Target, a methylated-DNA--protein-cysteine methyltransferase from Psychrobacter: MIVTKVALSDITNDNPPLSSDAALVLASHTVGGTAKLIWCNWLAADECWQDKIKLKALAKHYKLDEPLDSSGLKFVPLEQLDANDSEQQLLLTAVAQMQEYLQGRRQDFDLPLDVSLGTPFQQQVWQALLDINHGETISYKTLAECVNNPKGYRAVANANGKNPLSIIIPCHRVIASDGKLGGYTGGLDKKEHLLALECIKVNP

Starting nanobody: QLQLVESGGGLVQAGGSLRLSCTASGSATLEGWFRQGPGKEREFVAVILTIYGRAYYVDSVKGRFTISRDNAKNTLYLQMNSLKSEDTAVYYCAAIAPNSALDWYWGKGTRVTVSS

Co-folded model of the target and the binder:
């Protein structure tokens, strides 16, 4: 399992920019003999990547039962990623696609994902999110209907907020029925930025 | 299909310099140089994020090699300075296409021989 961090200032050309200290933490792990992206989330300036990644949950799920230094979990700075290693190459490719997306040159991500950490219900919600096209939104009500839980707005909103792969799984494309933003785990400024990037207008 | 055309390989004395070029037929998300020495596996040398030109290097070439791009010409470069005999290899231009995550497209390779 490889973990890296990327500052958004290094991969965006915003006008106006997001916060200069905004960053993403990404993780890759080999699942079934293939490198998979397992984590992509916002990191605030006052956060450590260790606190943002649920290390105990990841260690248990992927069977990293030994001390983390003996389990093959490694932080690699972005500039030190080794493209010969498939887990590290996947992180380089994920950062490159993220850069293309944030510049408006990519609409879809072509990355191998593993979301098996989630409950079956969470995985259903996250799969439904992947079907929302770039530049389009759905309501929390519609998302609940898509997962055959039409009255489960709270459960769907909770699963949406626990998205392990921010931006790549487009939970930001879910808004309230009245066209207002709703919530976003990374902060509403990031959700507003992503929706504006996709030319989506929302009600204040 | 993405096609990669390399040039600039040859024989050079230790301590010398050489510049490799690679022209691509289409767009790429990630581009780089790999090399294969005699009896060795192919190894990463340098990669570049196509849009920003942010570069990543293997430790053995840091400070000696520079990867760069001319976006107008869709051409990738590798400037190799302070060459050593251990830099002798076939050098491959490589790229990740926009619709792929892990599958490299490869050039034919160009031989670099560093003599003492």

The site centered on the target's helix from Q89 to Q103, flanked by D10 and I11, the stretch from L78 to N84, and a loop from R105 to P112. The nanobody met it with all three CDR loops and some framework. Numbering is sequential along each chain and follows no antibody scheme, and every edit was in the binder. All structures and binding outcomes were computed rather than measured.

The first mutant was I51G+P98T+L102T. In CDR2, I51 had rested against target Q99, E100, Q103 and R105. In CDR3, P98 had made a backbone hydrogen bond to target R106, and L102 had packed against target L90 and P112. The predicted classification was affinity-reducing relative to the start. No reliable pose emerged. Removing the isoleucine side chain may have cost packing, but the edits could not be separated.

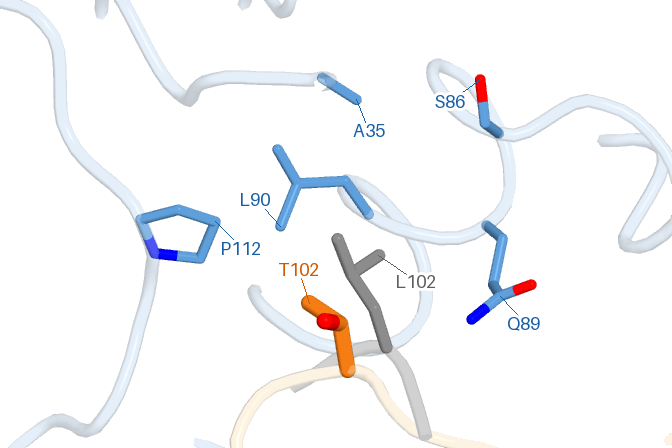
L102T near target Q89, L90 and P112, with the old side chain gray, the new one orange and target residues blue. Dashes in these pictures mark polar contacts in a single prediction; a bond that most other predictions lack is treated as absent in the text.

L30I+I96K+P98E changed P98 along with two lightly engaged residues: L30 had grazed target L92 and T93, and I96 target Q89 and T93. With these edits, binding was predicted to be poorer than for the start. The mutant could not be placed with confidence, possibly because new charges at the interface had to shed water without finding partners.

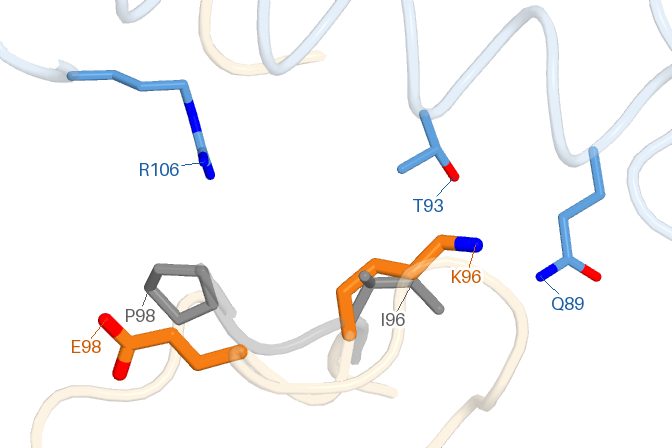
I96K and P98E laid onto the earlier design's pose, with target Q89, T93 and R106.

Y52D replaced a CDR2 tyrosine that had lain against target D10, I11, T12, Q99 and Q103, hydrogen bonding to Q103 and the backbone of T12 and N13. The prediction marked it as a worse binder than the start. Its position on the target was uncertain. A carboxylate so close to target D10 may have been repelled.

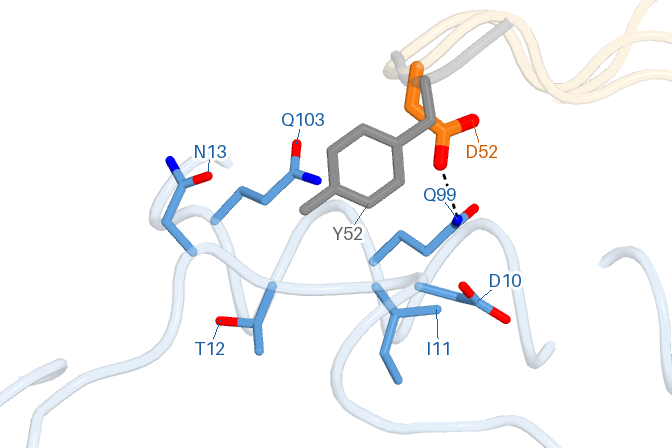
Y52D beside target D10 through N13, Q99 and Q103.

I51G+Y52N+N99S shortened both CDR2 residues that had met target Q99 and Q103, and changed N99, which had just reached target D110. The mutant was predicted to lower affinity, and the start remained the running best. No dependable contacts were available to explain this, although it was the second loss to include glycine at binder position 51.

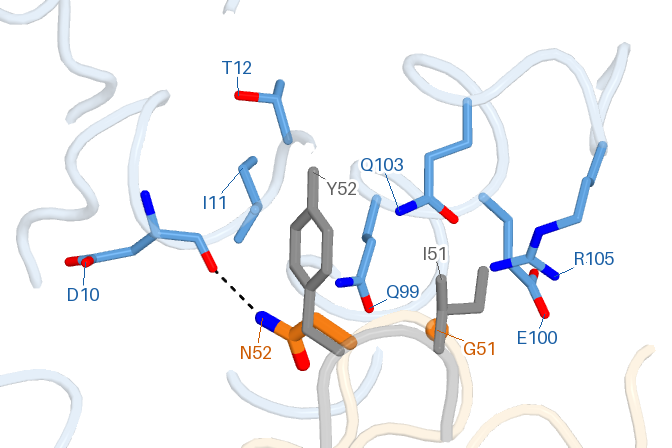
Y52N and I51G with target D10, I11, Q99, E100, Q103 and R105.

In V47W+Y52I+R54K, the tyrosine changed together with V47, which had brushed target A83 and L92, and R54, which had formed a salt bridge with target D10. Computation classed the mutant as affinity-reducing against the start, and gave no convincing pose. Tryptophan may have been too bulky for the valine's space, though that edit was not tested alone.

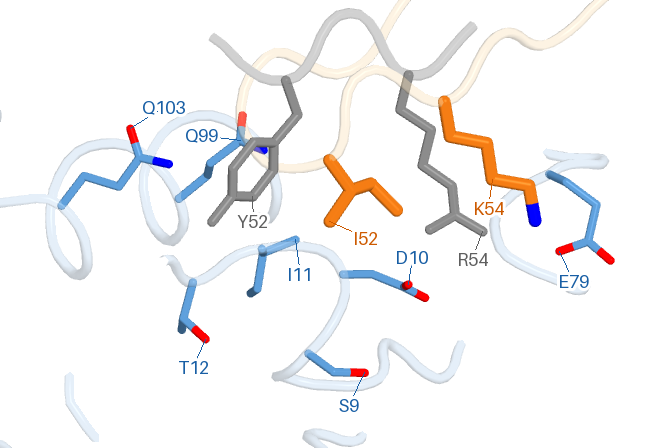
Y52I and R54K laid onto the earlier design's pose, near target D10, I11, E79 and Q99.

I51R+R54V altered the isoleucine lying against target E100 and R105 and the arginine paired with target D10. Binding was expected to be poorer than for the start once both edits were made. The complex was poorly defined. An arginine close to target R105 might have been repelled, but the acidic E100 was also nearby, so the cause stayed open.

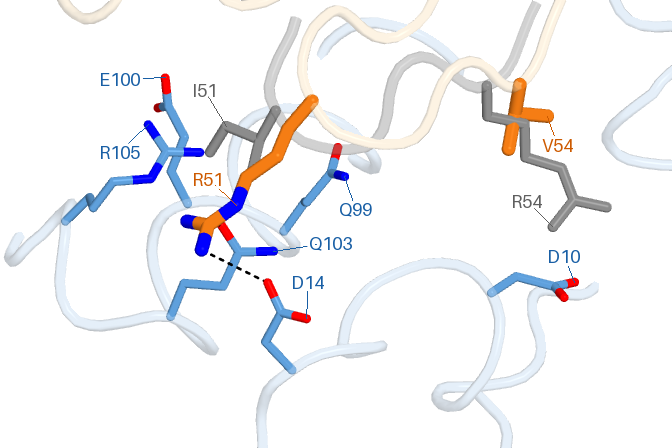
I51R and R54V with target D10, Q99, E100, Q103 and R105.

L49F+Y52G+L102T changed L49, which had touched only target A96, along with the widely engaged Y52 and the leucine against target L90 and P112. It was predicted to be a far better binder and became the running best. F49 spread across target L92, V95 and A96, while G52 only grazed target Q99, and T102 target Q89, L90 and P112. Binder I51 gained a backbone hydrogen bond to target Q99 and lost its packing against Q103. The ring plausibly covered the helix's hydrophobic face more fully, and glycine may have let CDR2 settle closer. Whatever each edit contributed, the tyrosine's many contacts were dispensable in this combination.

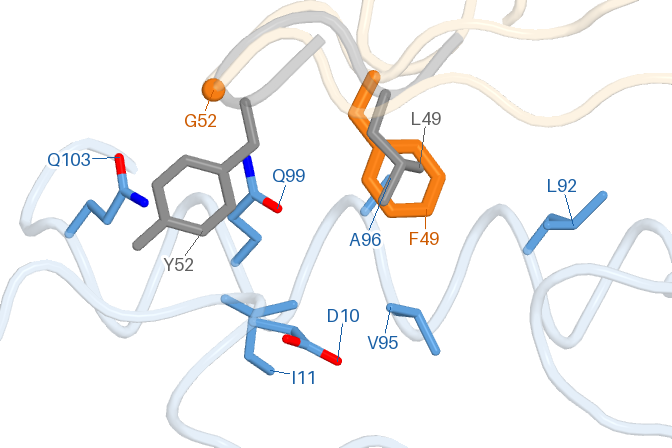
Y52G and L49F with target D10, I11, L92, V95, A96 and Q99.

T102L restored leucine where threonine had made light contact with target Q89, L90 and P112. This mutant was predicted to lower affinity sharply, and it lacked a trustworthy pose. The single reversal showed that T102 mattered in the running best, perhaps because a smaller, more polar side chain suited the shape of CDR3. Its sparse contacts did not explain so large an effect.

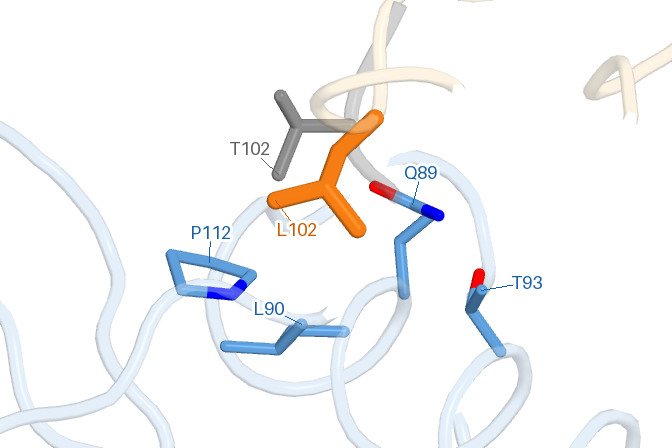
T102L laid onto the earlier design's pose, with target Q89, L90, T93 and P112.

R54L+P98T replaced the arginine salt-bridged to target D10 and the proline whose backbone bonded to target R106. The predicted classification was affinity-enhancing, and both edits joined the running best. L54 lightly touched target D10, I11 and Q99, and T98 kept the backbone bond. Binder A101 lost its backbone bond to target T93 and its packing against P112. These contacts offered no clear reason for the gain, though releasing proline's constraint may have helped this version of CDR3. The salt bridge was evidently not required here.

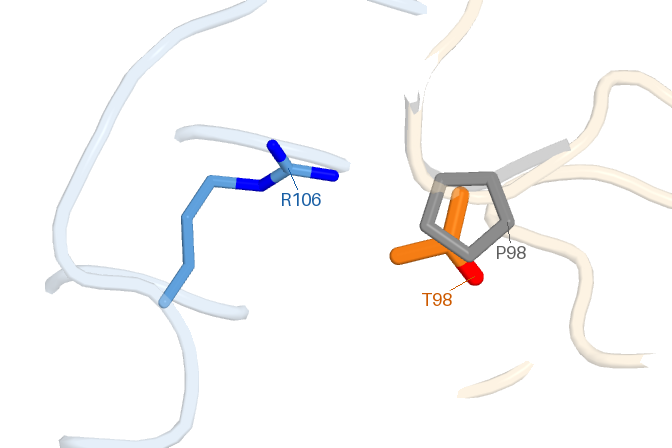
P98T beside target R106.

I51L exchanged one isomer for another at a position then packing against target E100 and R105. With this edit, binding was predicted to be better, and it was carried forward. L51 kept both contacts and added target Q99 and Q103. Leucine branches farther from the backbone, which probably fitted it better to the aliphatic stems of these long polar side chains.

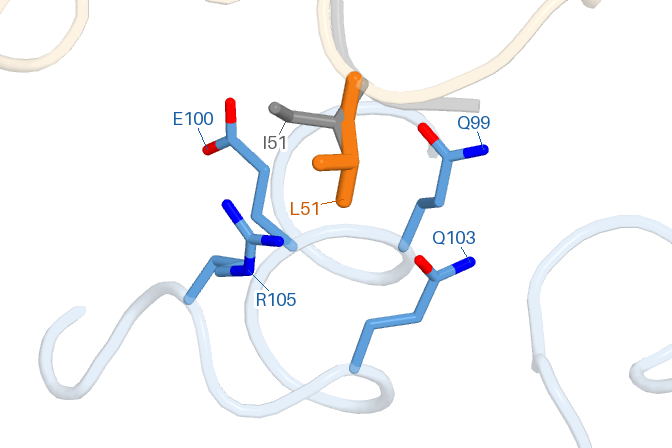
I51L among target Q99, E100, Q103 and R105.

Y56D+A101T changed a tyrosine just past CDR2 that had covered target L78, E79 and L92, and a CDR3 alanine that by then sat against target L111 and P112. The computed verdict was a far worse binder than the running best. D56 met target E79 and Q80 and hydrogen bonded to the backbone of Q80 and L81, while T101 lay against target D110 and L111. The new bonds may not have repaid the loss of both leucine contacts, and threonine may also have crowded the target loop.

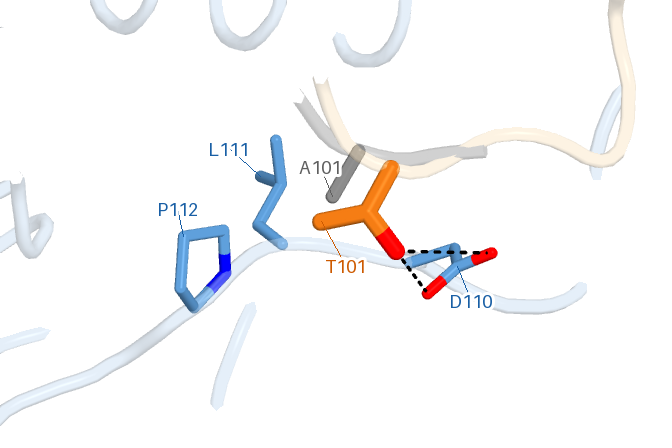
A101T with target D110, L111 and P112.

T29F+V47W introduced two aromatic rings. In CDR1, T29 had nestled against target A96, Q97 and E100 and hydrogen bonded to E100 and R106, whereas V47 had only skimmed target L92. The mutant was predicted to lower affinity greatly and was dropped. No credible pose was found. Phenylalanine could not supply threonine's hydroxyl, and either ring might have obstructed the approach to the helix.

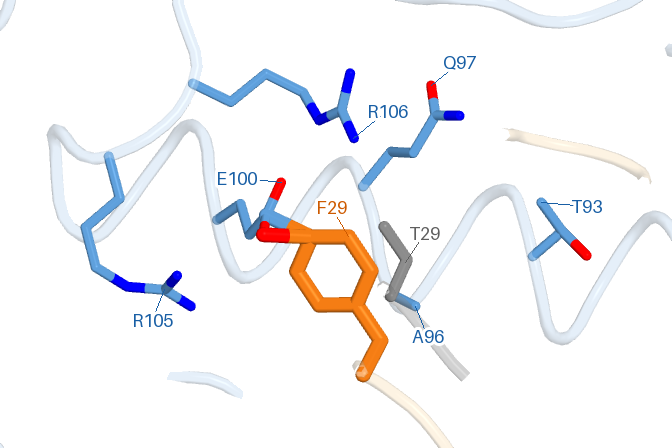
T29F with target A96, Q97, E100 and R106.

A101D put an acid where alanine's methyl group had met target L111 and P112. Its computed classification was strongly affinity-reducing against the running best, with no settled binding mode. Aspartate was probably too large and polar for this hydrophobic contact, and target D110 may have repelled it.

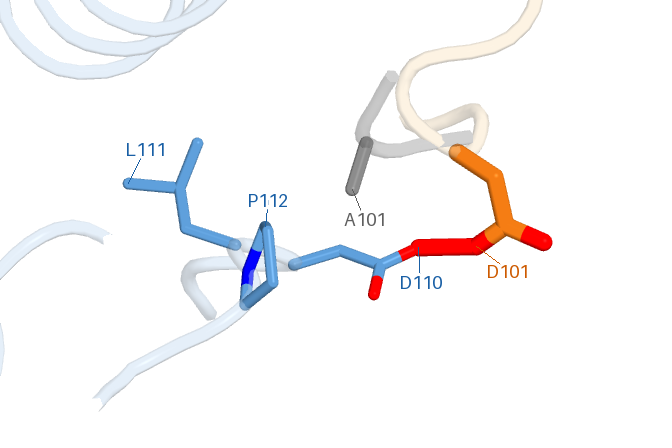
A101D beside target D110, L111 and P112.

L51I+A101V returned isoleucine to the position contacting target Q99, E100, Q103 and R105, and enlarged the alanine against target L111 and P112. With both edits, binding was expected to be far poorer than for the running best. I51 packed only against target E100 and R105, with a backbone bond to Q99. V101 touched target T93, D110, L111 and P112 and made a backbone bond to Q89, and binder W104 gained a hydrogen bond to the backbone of target A83. Undoing I51L probably explained part of the loss, and valine may have displaced CDR3 despite its added contacts.

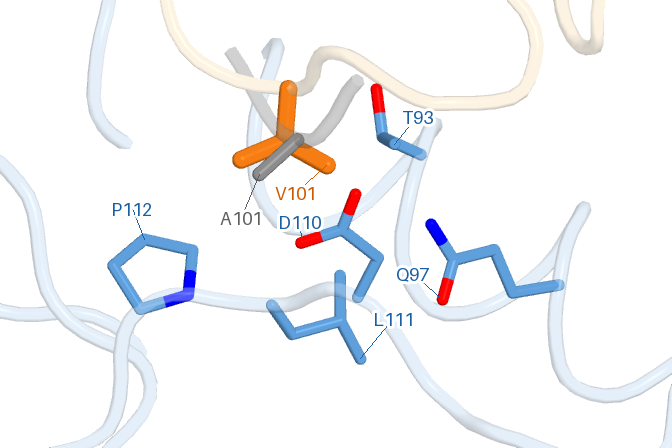
A101V with target T93, Q97, D110, L111 and P112.

N99R lengthened the CDR3 residue that had scarcely reached target D110. The prediction was a roughly neutral change, so the running best kept N99. R99 packed against target D110 and formed a salt bridge with it. The cost of desolvating and ordering a flexible charged side chain may have canceled the attraction.

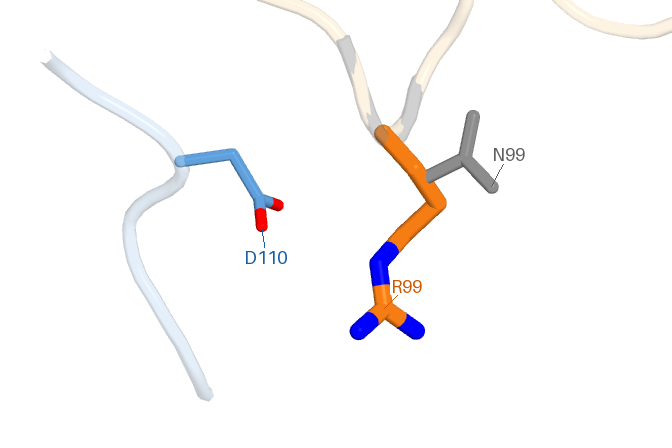
N99R beside target D110.

L30R replaced a CDR1 leucine that, in the running best, rested on target L92. The mutant was predicted to have much lower affinity, and its placement was unreliable. A long, charged side chain likely fitted badly against the hydrophobic face of the helix.

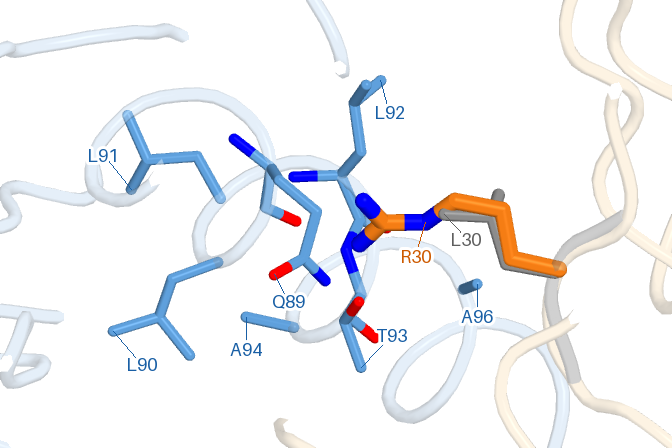
L30R laid onto the earlier design's pose, with target Q89 through A94 and A96.

F49V+N99K+W104T removed the ring covering target L92, V95 and A96, changed the asparagine near target D110, and shortened the CDR3 tryptophan lying on target Q89. It was classed by computation as strongly affinity-reducing and was not kept. No clear pose resulted. Since binder position 99 had tolerated a positive charge, losing one or both aromatic surfaces was the likelier cause.

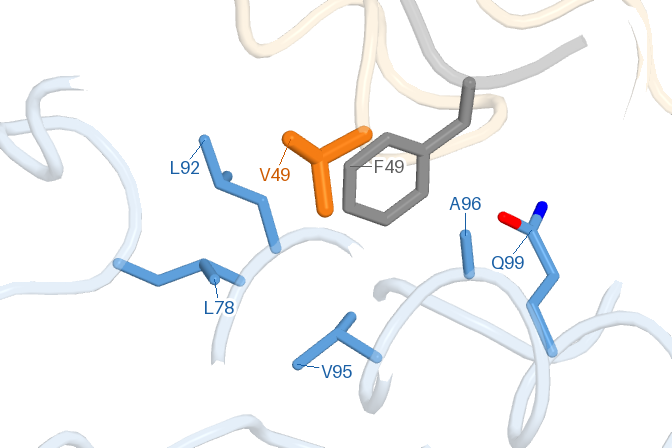
F49V with target L78, L92, V95, A96 and Q99.

W104Y substituted a smaller aromatic residue for the tryptophan against target Q89. With this edit, binding was predicted to be far poorer than for the running best. The binder could not be confidently positioned. The broader indole may have been needed to cover the glutamine or to support CDR3 itself.

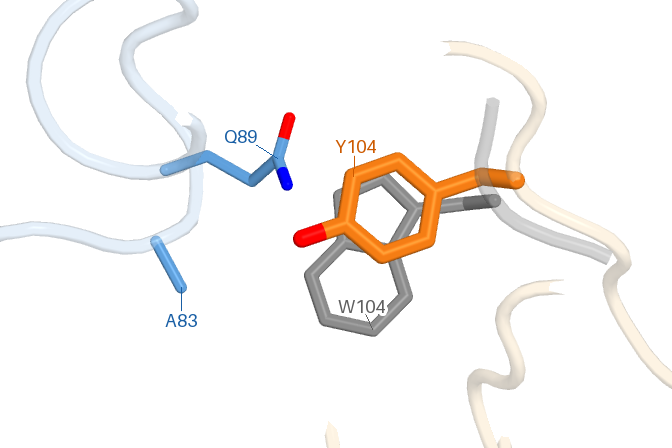
W104Y laid onto the earlier design's pose, with target A83 and Q89.

The best design overall carried L49F+I51L+Y52G+R54L+P98T+L102T. It had a confidently modelled interface and was predicted to bind far better than the start.

Final sequence: QLQLVESGGGLVQAGGSLRLSCTASGSATLEGWFRQGPGKEREFVAVIFTLGGLAYYVDSVKGRFTISRDNAKNTLYLQMNSLKSEDTAVYYCAAIATNSATDWYWGKGTRVTVSS

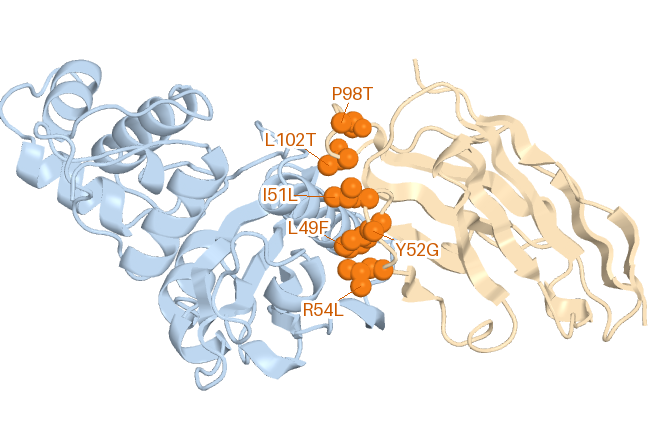
The whole final complex, with the target pale blue, the binder pale orange and side chains that differ from the start as orange spheres.

The predictions favored hydrophobic cover for the target's central helix: binder F49 over target L92, V95 and A96, supported by binder L30 on target L92 and binder Y56 across target L78, E79 and L92. At the helix's polar end they preferred leucine to isoleucine at binder position 51, alongside G52, whose backbone bonded to target Q99, and the small T29, which hydrogen bonded to target E100 and R106. Support for F49, G52, Y56 and T29 came only from combined edits. Binder framework residues F34, R42 and F44 met the target's D82 to N84 stretch but were never varied.

In CDR3 the predictions favored a small A101 against target L111 and P112, threonine over leucine at 102, and tryptophan at 104 on target Q89, with T98 retaining the backbone bond to target R106. They disfavored arginine at binder position 30, aspartate at 52 or 101, and tyrosine at 104, as well as combinations that added bulk at 29, 47 or 101 or removed the rings at 49 or 56. Salt bridges to target D10 and D110 showed no clear predicted benefit, and side-chain fit appeared to matter more than added contacts.